# Tuning a minibinder against an inhibitor I9 domain

The target is an inhibitor I9 domain-containing protein from leotiomyceta: MVMFNVTLKPNASPEELEKAKEEAKKTGGTIRHEYKLIKGFTVEYPDDHVHVLQSTSSVNVEQDGPARTQK

The starting design is an 84-residue helical minibinder: GPEEEALFAALEGEEDPDKVLPIIIGLIMAMVRRGASEREQRRAAHRLRRMSSRSTLRMFLRYIAQEDPLLRRVARFILRVVNQ

Structure prediction before any mutation:
Amino acid sequence: MVMFNVTLKPNASPEELEKAKEEAKKTGGTIRHEYKLIKGFTVEYPDDHVHVLQSTSSVNVEQDGPARTQK
Amino acid sequence: GPEEEALFAALEGEEDPDKVLPIIIGLIMAMVRRGASEREQRRAAHRLRRMSSRSTLRMFLRYIAQEDPLLRRVARFILRVVNQ
């Protein structure tokens, strides 16, 4: 499984975060965590999944994983 | 210090992200209170990076720097080290 952290950019409305969450679910992601203080969520995809989430003008998307990932 | 070591110990066993963020805040606060040197801050940053993913740690540090002016300088320094 591969995880991504998605956070709302400072200039974006809260609705854009909800849209990003729905898009993640539609593309096969599972919401693993919705942060209480931080405007953001963590979403998980299968390991063989091509990365489908990208940062936009409204949200920042970063892959979340261990510091060392190569076998 | 002893306070920081207790916080690192608590962090090591914690997997709930909503509990991890307050521990990191506490760690940075302890360093600010005692005037931790840049060398000590760098050591703490490397230690944090080993215990958390870089993306999650960056997200937490950005939040701390945005929300707390007293912790901002140390949070930004640690973020810079994590980004290296």

The site has two kinds of surface. Target Tyr35, Leu37 and Ile38 form a hydrophobic loop patch, bordered by His33 and Lys36, while target Asn5, Thr7, Glu62 and Asp64 make a polar, acidic face on the strands. The binder's second helix meets the loop and its border, and its fourth helix spans both surfaces.

All structures here come from a model, and the effects on binding are predicted from those structures, not measured. Each mutant makes three swaps in the template, the best binder so far.

## 1. What do Asp16 to Thr, Ser55 to Gln and Thr56 to Tyr do?

Binder Asp16 grazes target His33. Ser55 hydrogen-bonds to target Asn5 and Glu62, and Thr56 to target Asn5 and Asp64. The result is a large predicted loss, with no reliable bound structure. Longer side chains may not fit where small hydroxyl groups sit close against the strands.

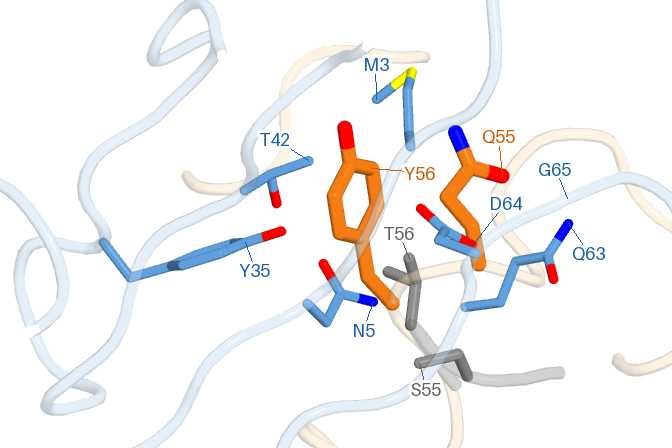
Ser55 to Gln and Thr56 to Tyr, overlaid on the template pose near target Asn5 and Asp64, with old side chains gray, new ones orange and target residues blue. Throughout, dashed lines are the polar contacts of just the one model drawn; some don't hold up in repeat predictions, and the text doesn't count them.

## 2. How about Leu7 to Ala, Tyr63 to Phe and Leu70 to Glu?

Neither binder leucine has a lasting target contact, while Tyr63 rests against target Leu37 and Ile38. The swaps are predicted to be tolerated, and the template stays. Phe63 keeps both contacts, suggesting that the ring matters more than its hydroxyl. Elsewhere, binder Ser55 loses its hydrogen bond to target Glu62.

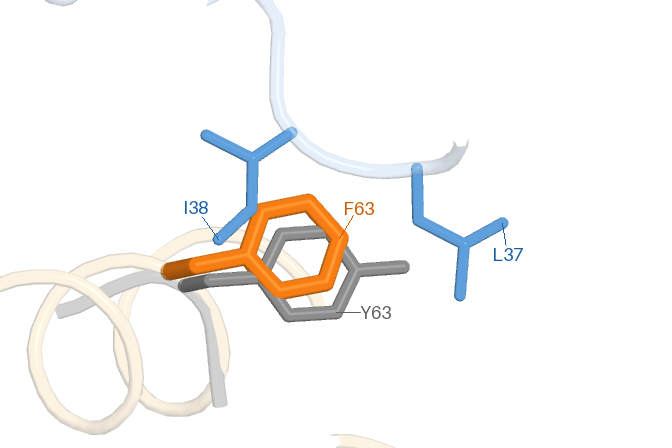
Tyr63 to Phe beside target Leu37 and Ile38.

## 3. What follows from Thr56 to Ile, Met59 to Leu and Tyr63 to Phe?

Binder Met59 lies across target Asn5, Thr7, Tyr35 and Ile38, between Thr56 on the polar face and Tyr63 on the hydrophobic patch. This mutant is predicted to impair binding, and its placement is uncertain. Since Phe63 is tolerated in mutant 2, the likelier causes are the missing Thr56 hydroxyl or a branched leucine replacing flexible methionine.

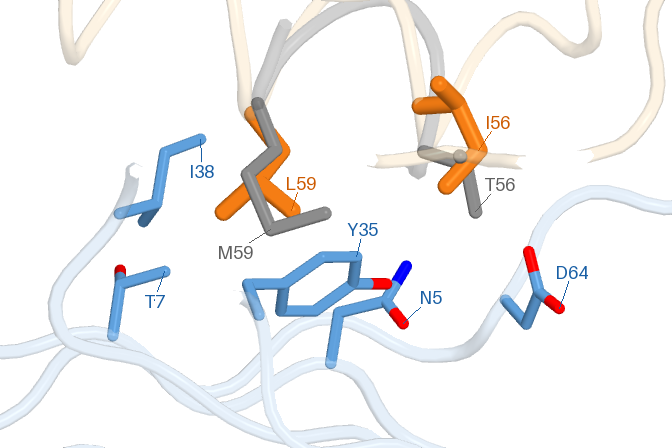
Met59 to Leu and Thr56 to Ile near target Asn5, Tyr35, Ile38 and Asp64.

## 4. What happens with Arg54 to Asn, Met59 to Gln and Phe60 to Met?

Binder Met59 and Phe60 both cover target Tyr35 and Ile38, while Arg54 has no regular partner. A large loss is predicted, and no dependable pose emerges. A polar amide and a missing aromatic ring probably leave the hydrophobic patch poorly covered.

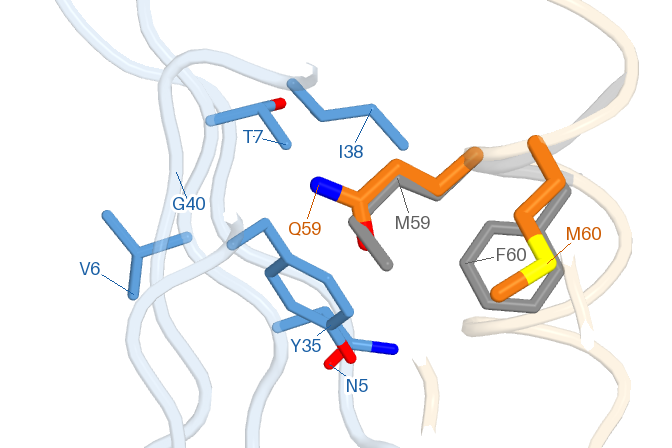
Met59 to Gln and Phe60 to Met, overlaid on the template pose near target Tyr35 and Ile38.

## 5. How do Asp16 to Glu, Asp18 to Ala and Ser53 to Ala fare?

Binder Asp16 brushes target His33, and Asp18 hydrogen-bonds to it while touching target Lys36. Ser53 hydrogen-bonds to target Asp64. These swaps are predicted to be very damaging, leaving the interface unresolved. Alanine's side chain can make neither bond, so two separate anchors may be lost together.

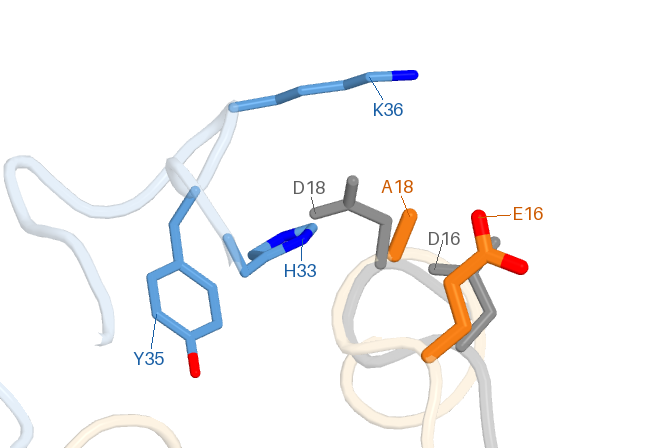
Asp18 to Ala and Asp16 to Glu, overlaid on the template pose near target His33 and Lys36.

## 6. What comes of Asp18 to Leu, Leu21 to Ala and Arg58 to Glu?

Binder Asp18 bonds to target His33, Leu21 leans on target Ile38, and Arg58 forms a salt bridge with target Glu62. The predicted loss is large. The new contacts are uncertain, but Glu58 could repel target Glu62, while the other swaps likely cost a hydrogen bond and some hydrophobic contact.

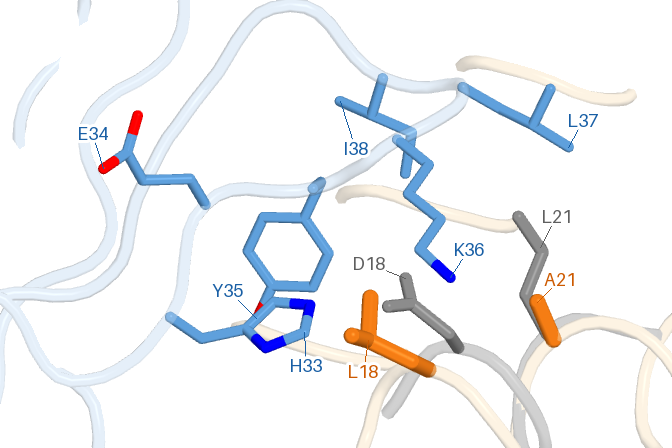
Asp18 to Leu and Leu21 to Ala, overlaid on the template pose near target His33, Lys36 and Ile38.

## 7. What about Asp16 to Lys, Asp18 to Leu and Arg54 to Tyr?

Both binder aspartates sit by target His33, and Arg54 makes no steady contact. The combination is predicted to impair binding severely and yields no trustworthy pose. Removing two acids and adding a lysine plausibly suits the area around target His33 and Lys36 poorly.

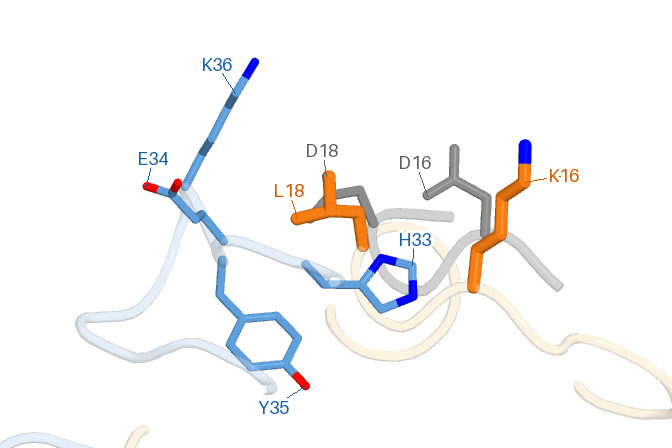
Asp18 to Leu and Asp16 to Lys near target His33 and Lys36.

## 8. What do Ser55 to Asn, Arg58 to Gln and Tyr63 to Asn bring?

Binder Ser55 and Arg58 both engage target Glu62, and Tyr63 covers target Leu37 and Ile38. The mutant shows a large predicted loss and cannot be placed reliably. Neutral amides supply neither a positive charge nor a hydrophobic ring, which may explain it.

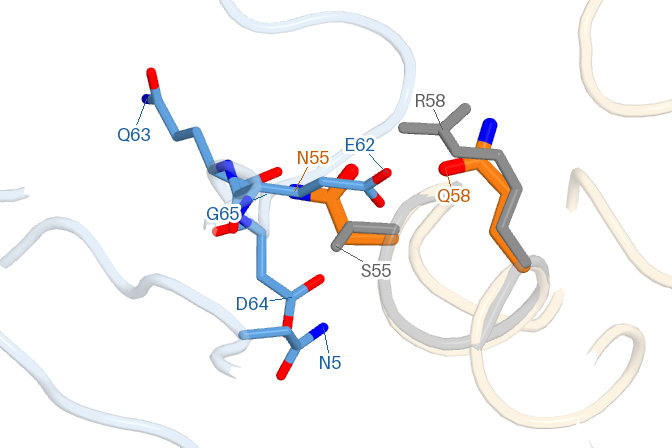
Ser55 to Asn and Arg58 to Gln, overlaid on the template pose near target Asn5, Glu62 and Asp64.

## 9. How do Ser53 to Lys, Phe60 to Tyr and Arg62 to Lys compare?

Binder Ser53 bonds to target Asp64, Phe60 presses on target Tyr35 and Ile38, and Arg62 forms a salt bridge with target Glu62. The set is predicted to be damaging, with the bound geometry in doubt. Tyrosine may push a hydroxyl into a greasy contact, and lysine may not reproduce arginine's pairing.

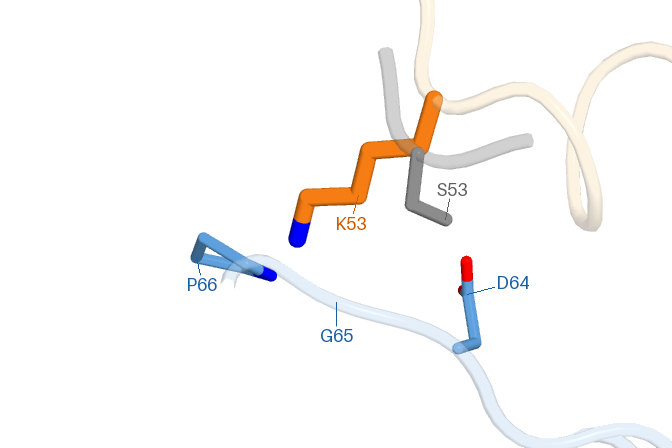
Ser53 to Lys near target Asp64, Gly65 and Pro66.

## 10. Where do Asp16 to Asn, Leu21 to Val and Ser53 to Arg lead?

Binder Asp16 skims target His33, Leu21 meets target Ile38, and Ser53 bonds to target Asp64. Predicted binding is about unchanged, so the template stays.

Asn16 has no lasting contact, and Val21 rests on target Leu37. Arg53 forms a salt bridge with target Asp64 and touches target Gln70, while binder Glu15 gains a salt bridge to target Lys71. The new contacts may simply offset those lost.

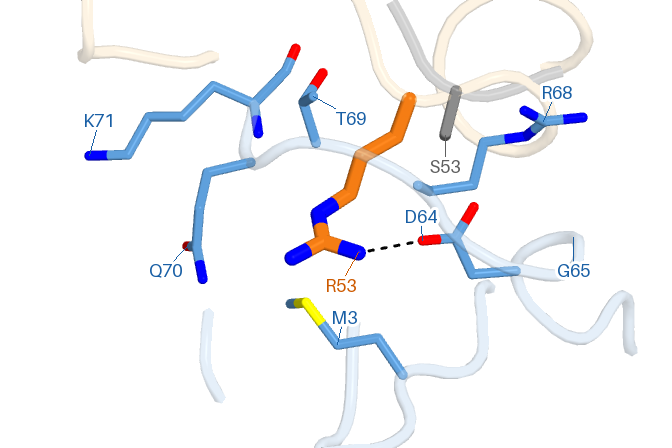
Ser53 to Arg near target Asp64, Gln70 and Lys71.

## 11. What is the effect of Arg58 to Gln, Phe60 to Met and Arg62 to Glu?

Both binder arginines pair with target Glu62, and Phe60 sits on target Tyr35 and Ile38. A large predicted loss follows, without a credible pose. Target Glu62 would face an acid in place of two positive partners, though the missing ring could also contribute.

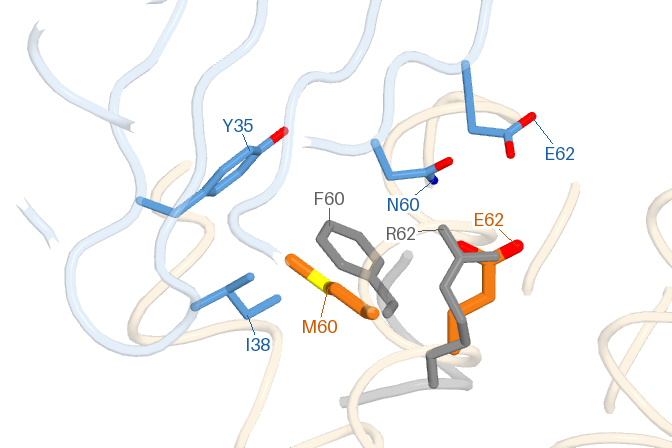
Phe60 to Met and Arg62 to Glu near target Tyr35, Ile38 and Glu62.

## 12. How about Asp18 to His, Thr56 to Leu and Tyr63 to Trp?

Binder Asp18 bonds to target His33, Thr56 bonds to target Asn5 and Asp64, and Tyr63 contacts target Leu37 and Ile38. The outcome is a predicted loss, and the new contacts are unclear. Every replacement is bigger, so crowding may add to the cost of disrupted hydrogen bonds.

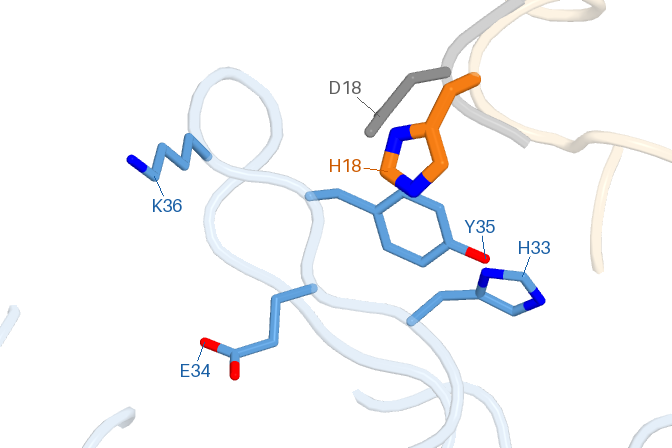
Asp18 to His near target His33 and Lys36.

## 13. What happens with Asp16 to Leu, Phe60 to Ser and Arg62 to Gln?

Binder Asp16 just reaches target His33, Phe60 covers target Tyr35 and Ile38, and Arg62 pairs with target Glu62. The swaps are predicted to be highly damaging, and the binder finds no settled position. Serine is probably too small and polar for the patch, and glutamine cannot form the salt bridge.

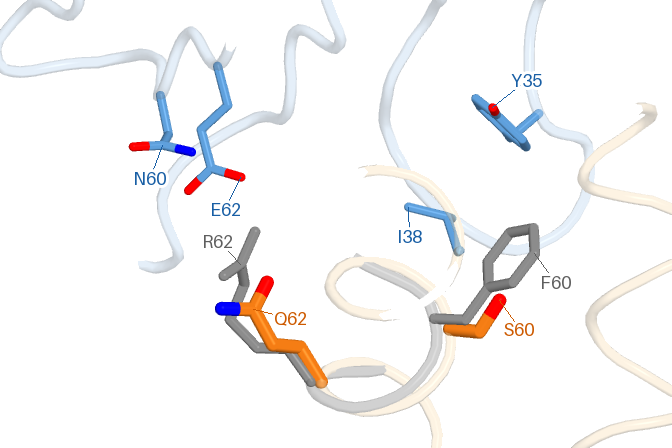
Phe60 to Ser and Arg62 to Gln, overlaid on the template pose near target Tyr35, Ile38 and Glu62.

## 14. What comes of Gly13 to Glu, Pro22 to Leu and Tyr63 to Phe?

Binder Gly13 and Pro22 lie in the first and second helices without steady target contacts, while Tyr63 meets target Leu37 and Ile38. The predicted gain is large, and this mutant becomes the template.

Phe63 keeps the same partners, Leu22 lightly touches target Leu37, and Glu13 has no regular partner, so contacts explain little. Glycine and proline are poor helix formers, and replacing them may steady the fold. Phe63 also appears in the neutral mutant 2, which points toward the other swaps without isolating either.

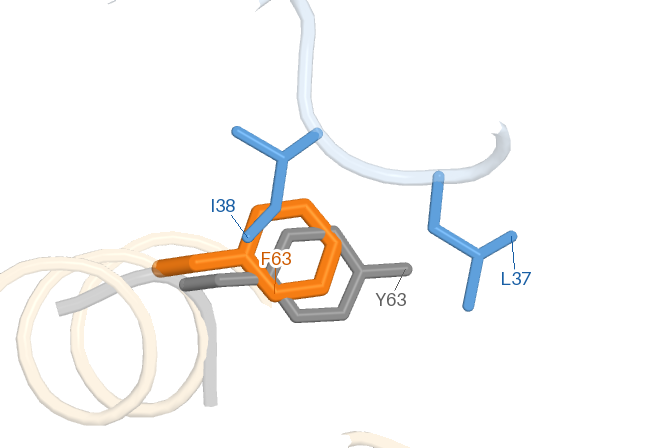
Tyr63 to Phe against target Leu37 and Ile38.

## 15. How do Asp18 to Pro, Ser53 to Met and Gln66 to Leu fare?

In the new template, binder Asp18 hydrogen-bonds to target His33 and the backbone of target Lys36. Ser53 bonds to target Asp64, and Gln66 grazes target Pro10. This mutant is predicted to impair binding sharply, and its pose is unreliable. The nonpolar replacements cannot make those hydrogen bonds, which is the likely cost.

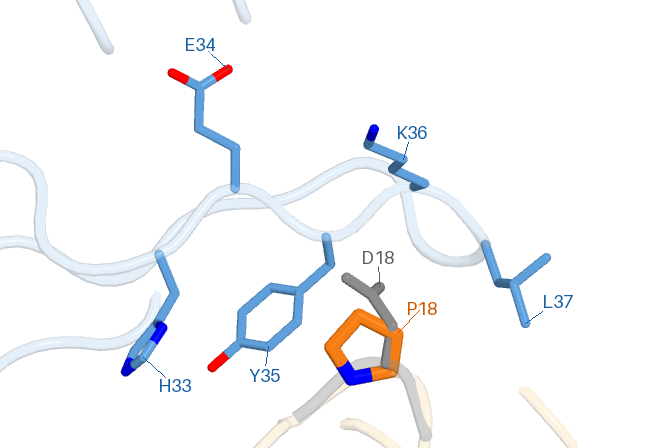
Asp18 to Pro near target His33 and Lys36.

## 16. What do Pro2 to Asp, Ser52 to Tyr and Leu70 to Ala do?

These binder residues sit in the first helix, a loop and the fifth helix, none in steady contact with the target. Together the swaps are predicted to improve binding, and all three join the template. The new residues make no lasting contacts either, so the interface offers no explanation. An effect on the binder's own fold is possible.

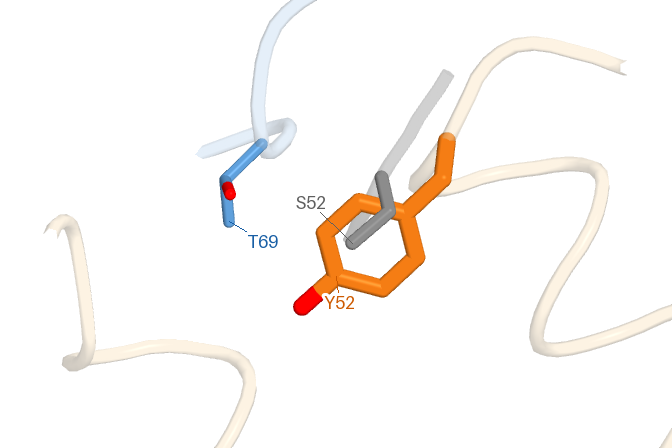
Ser52 to Tyr near target Thr69.

## 17. What follows from Asp2 to Glu, Ala10 to Glu and Gln66 to Arg?

Binder Asp2 and Ala10 have no regular target partners, and Gln66 brushes target Pro10. The changes are predicted to be tolerated but are not carried forward. None of the new side chains engages the target steadily, suggesting that the touch on Pro10 matters little.

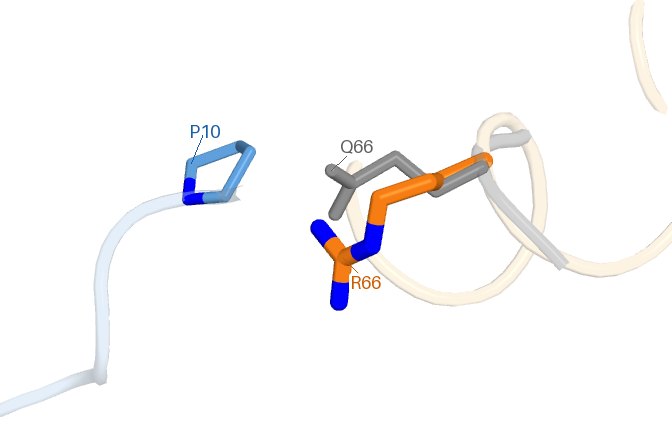
Gln66 to Arg near target Pro10.

## 18. What about Asp18 to His, Ser55 to His and Phe63 to Trp?

Binder Asp18 bonds to target His33 and Lys36, Ser55 bonds to target Asn5 and Glu62, and Phe63 lies on target Leu37 and Ile38. A large loss is predicted, with no convincing bound arrangement. Bulkier side chains at three close contacts may hold the surfaces apart.

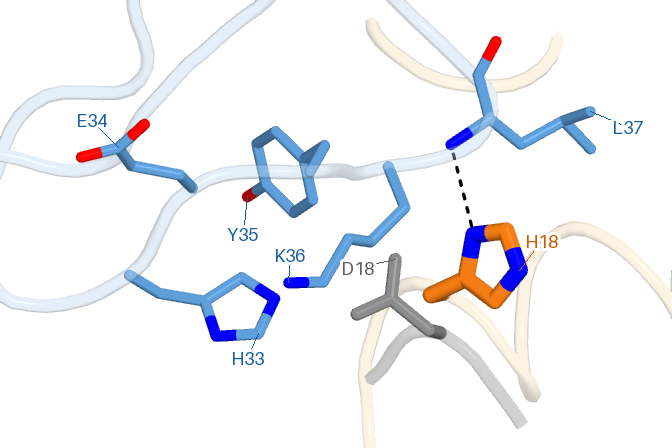
Asp18 to His beside target His33, Lys36 and Leu37.

## 19. Where do Gly1 to Ser, Gly26 to Arg and Val32 to Phe lead?

Gly1 begins the binder, and Gly26 and Val32 belong to its second helix, all without lasting target contacts. Neither a gain nor a loss is predicted, and the template stays. The replacements also leave the target alone, which probably accounts for the result.

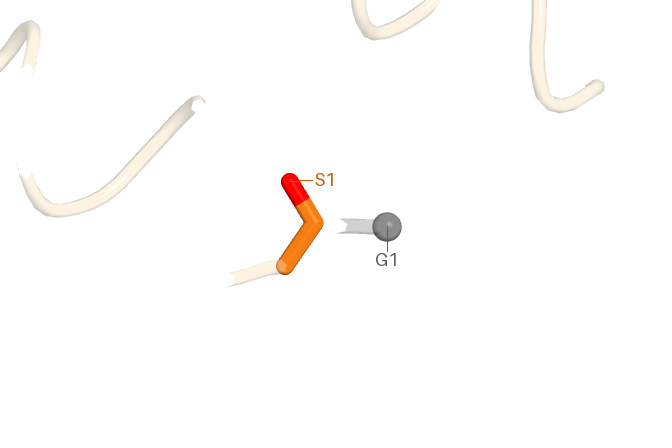
Gly1 to Ser, with no target residue close enough to draw.

## What this target wants from a binder

The best design is mutant 16, with a large predicted gain over the start: GDEEEALFAALEEEEDPDKVLLIIIGLIMAMVRRGASEREQRRAAHRLRRMYSRSTLRMFLRFIAQEDPALRRVARFILRVVNQ

It carries Gly13 to Glu, Pro22 to Leu and Tyr63 to Phe, followed by Pro2 to Asp, Ser52 to Tyr and Leu70 to Ala. Its interface is modelled with confidence.

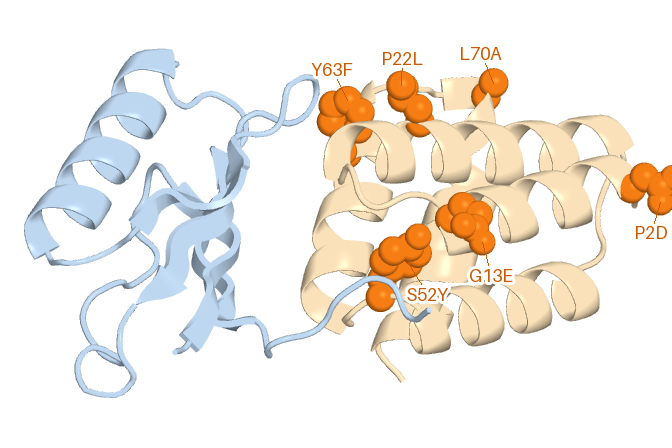
The final complex, with the target pale blue, the binder pale orange and side chains that differ from the start as orange spheres.

The predictions favor hydrophobic cover for target Tyr35, Leu37 and Ile38, supplied by binder Pro17, Leu21, Met59, Phe60 and Phe63. Valine at 21 and tyrosine at 63 also appear compatible.

Around that patch, they favor closely matched polar partners. Binder Asp18 serves target His33 and Lys36, the small hydroxyl side chains of Ser53, Ser55 and Thr56 serve target Asn5, Glu62 and Asp64, and Arg58 and Arg62 balance the charge of target Glu62. Arginine at 53 can also pair with target Asp64.

The predictions disfavor mutants that replace binder Asp18, add bulk at 55 or 56, put polar groups at 59 or 60, or place acids opposite target Glu62. Because swaps come in threes, these preferences remain inferences. Both predicted gains come from preserving the interface chemistry while changing residues outside the main contacts, and both include removing a proline from a helix.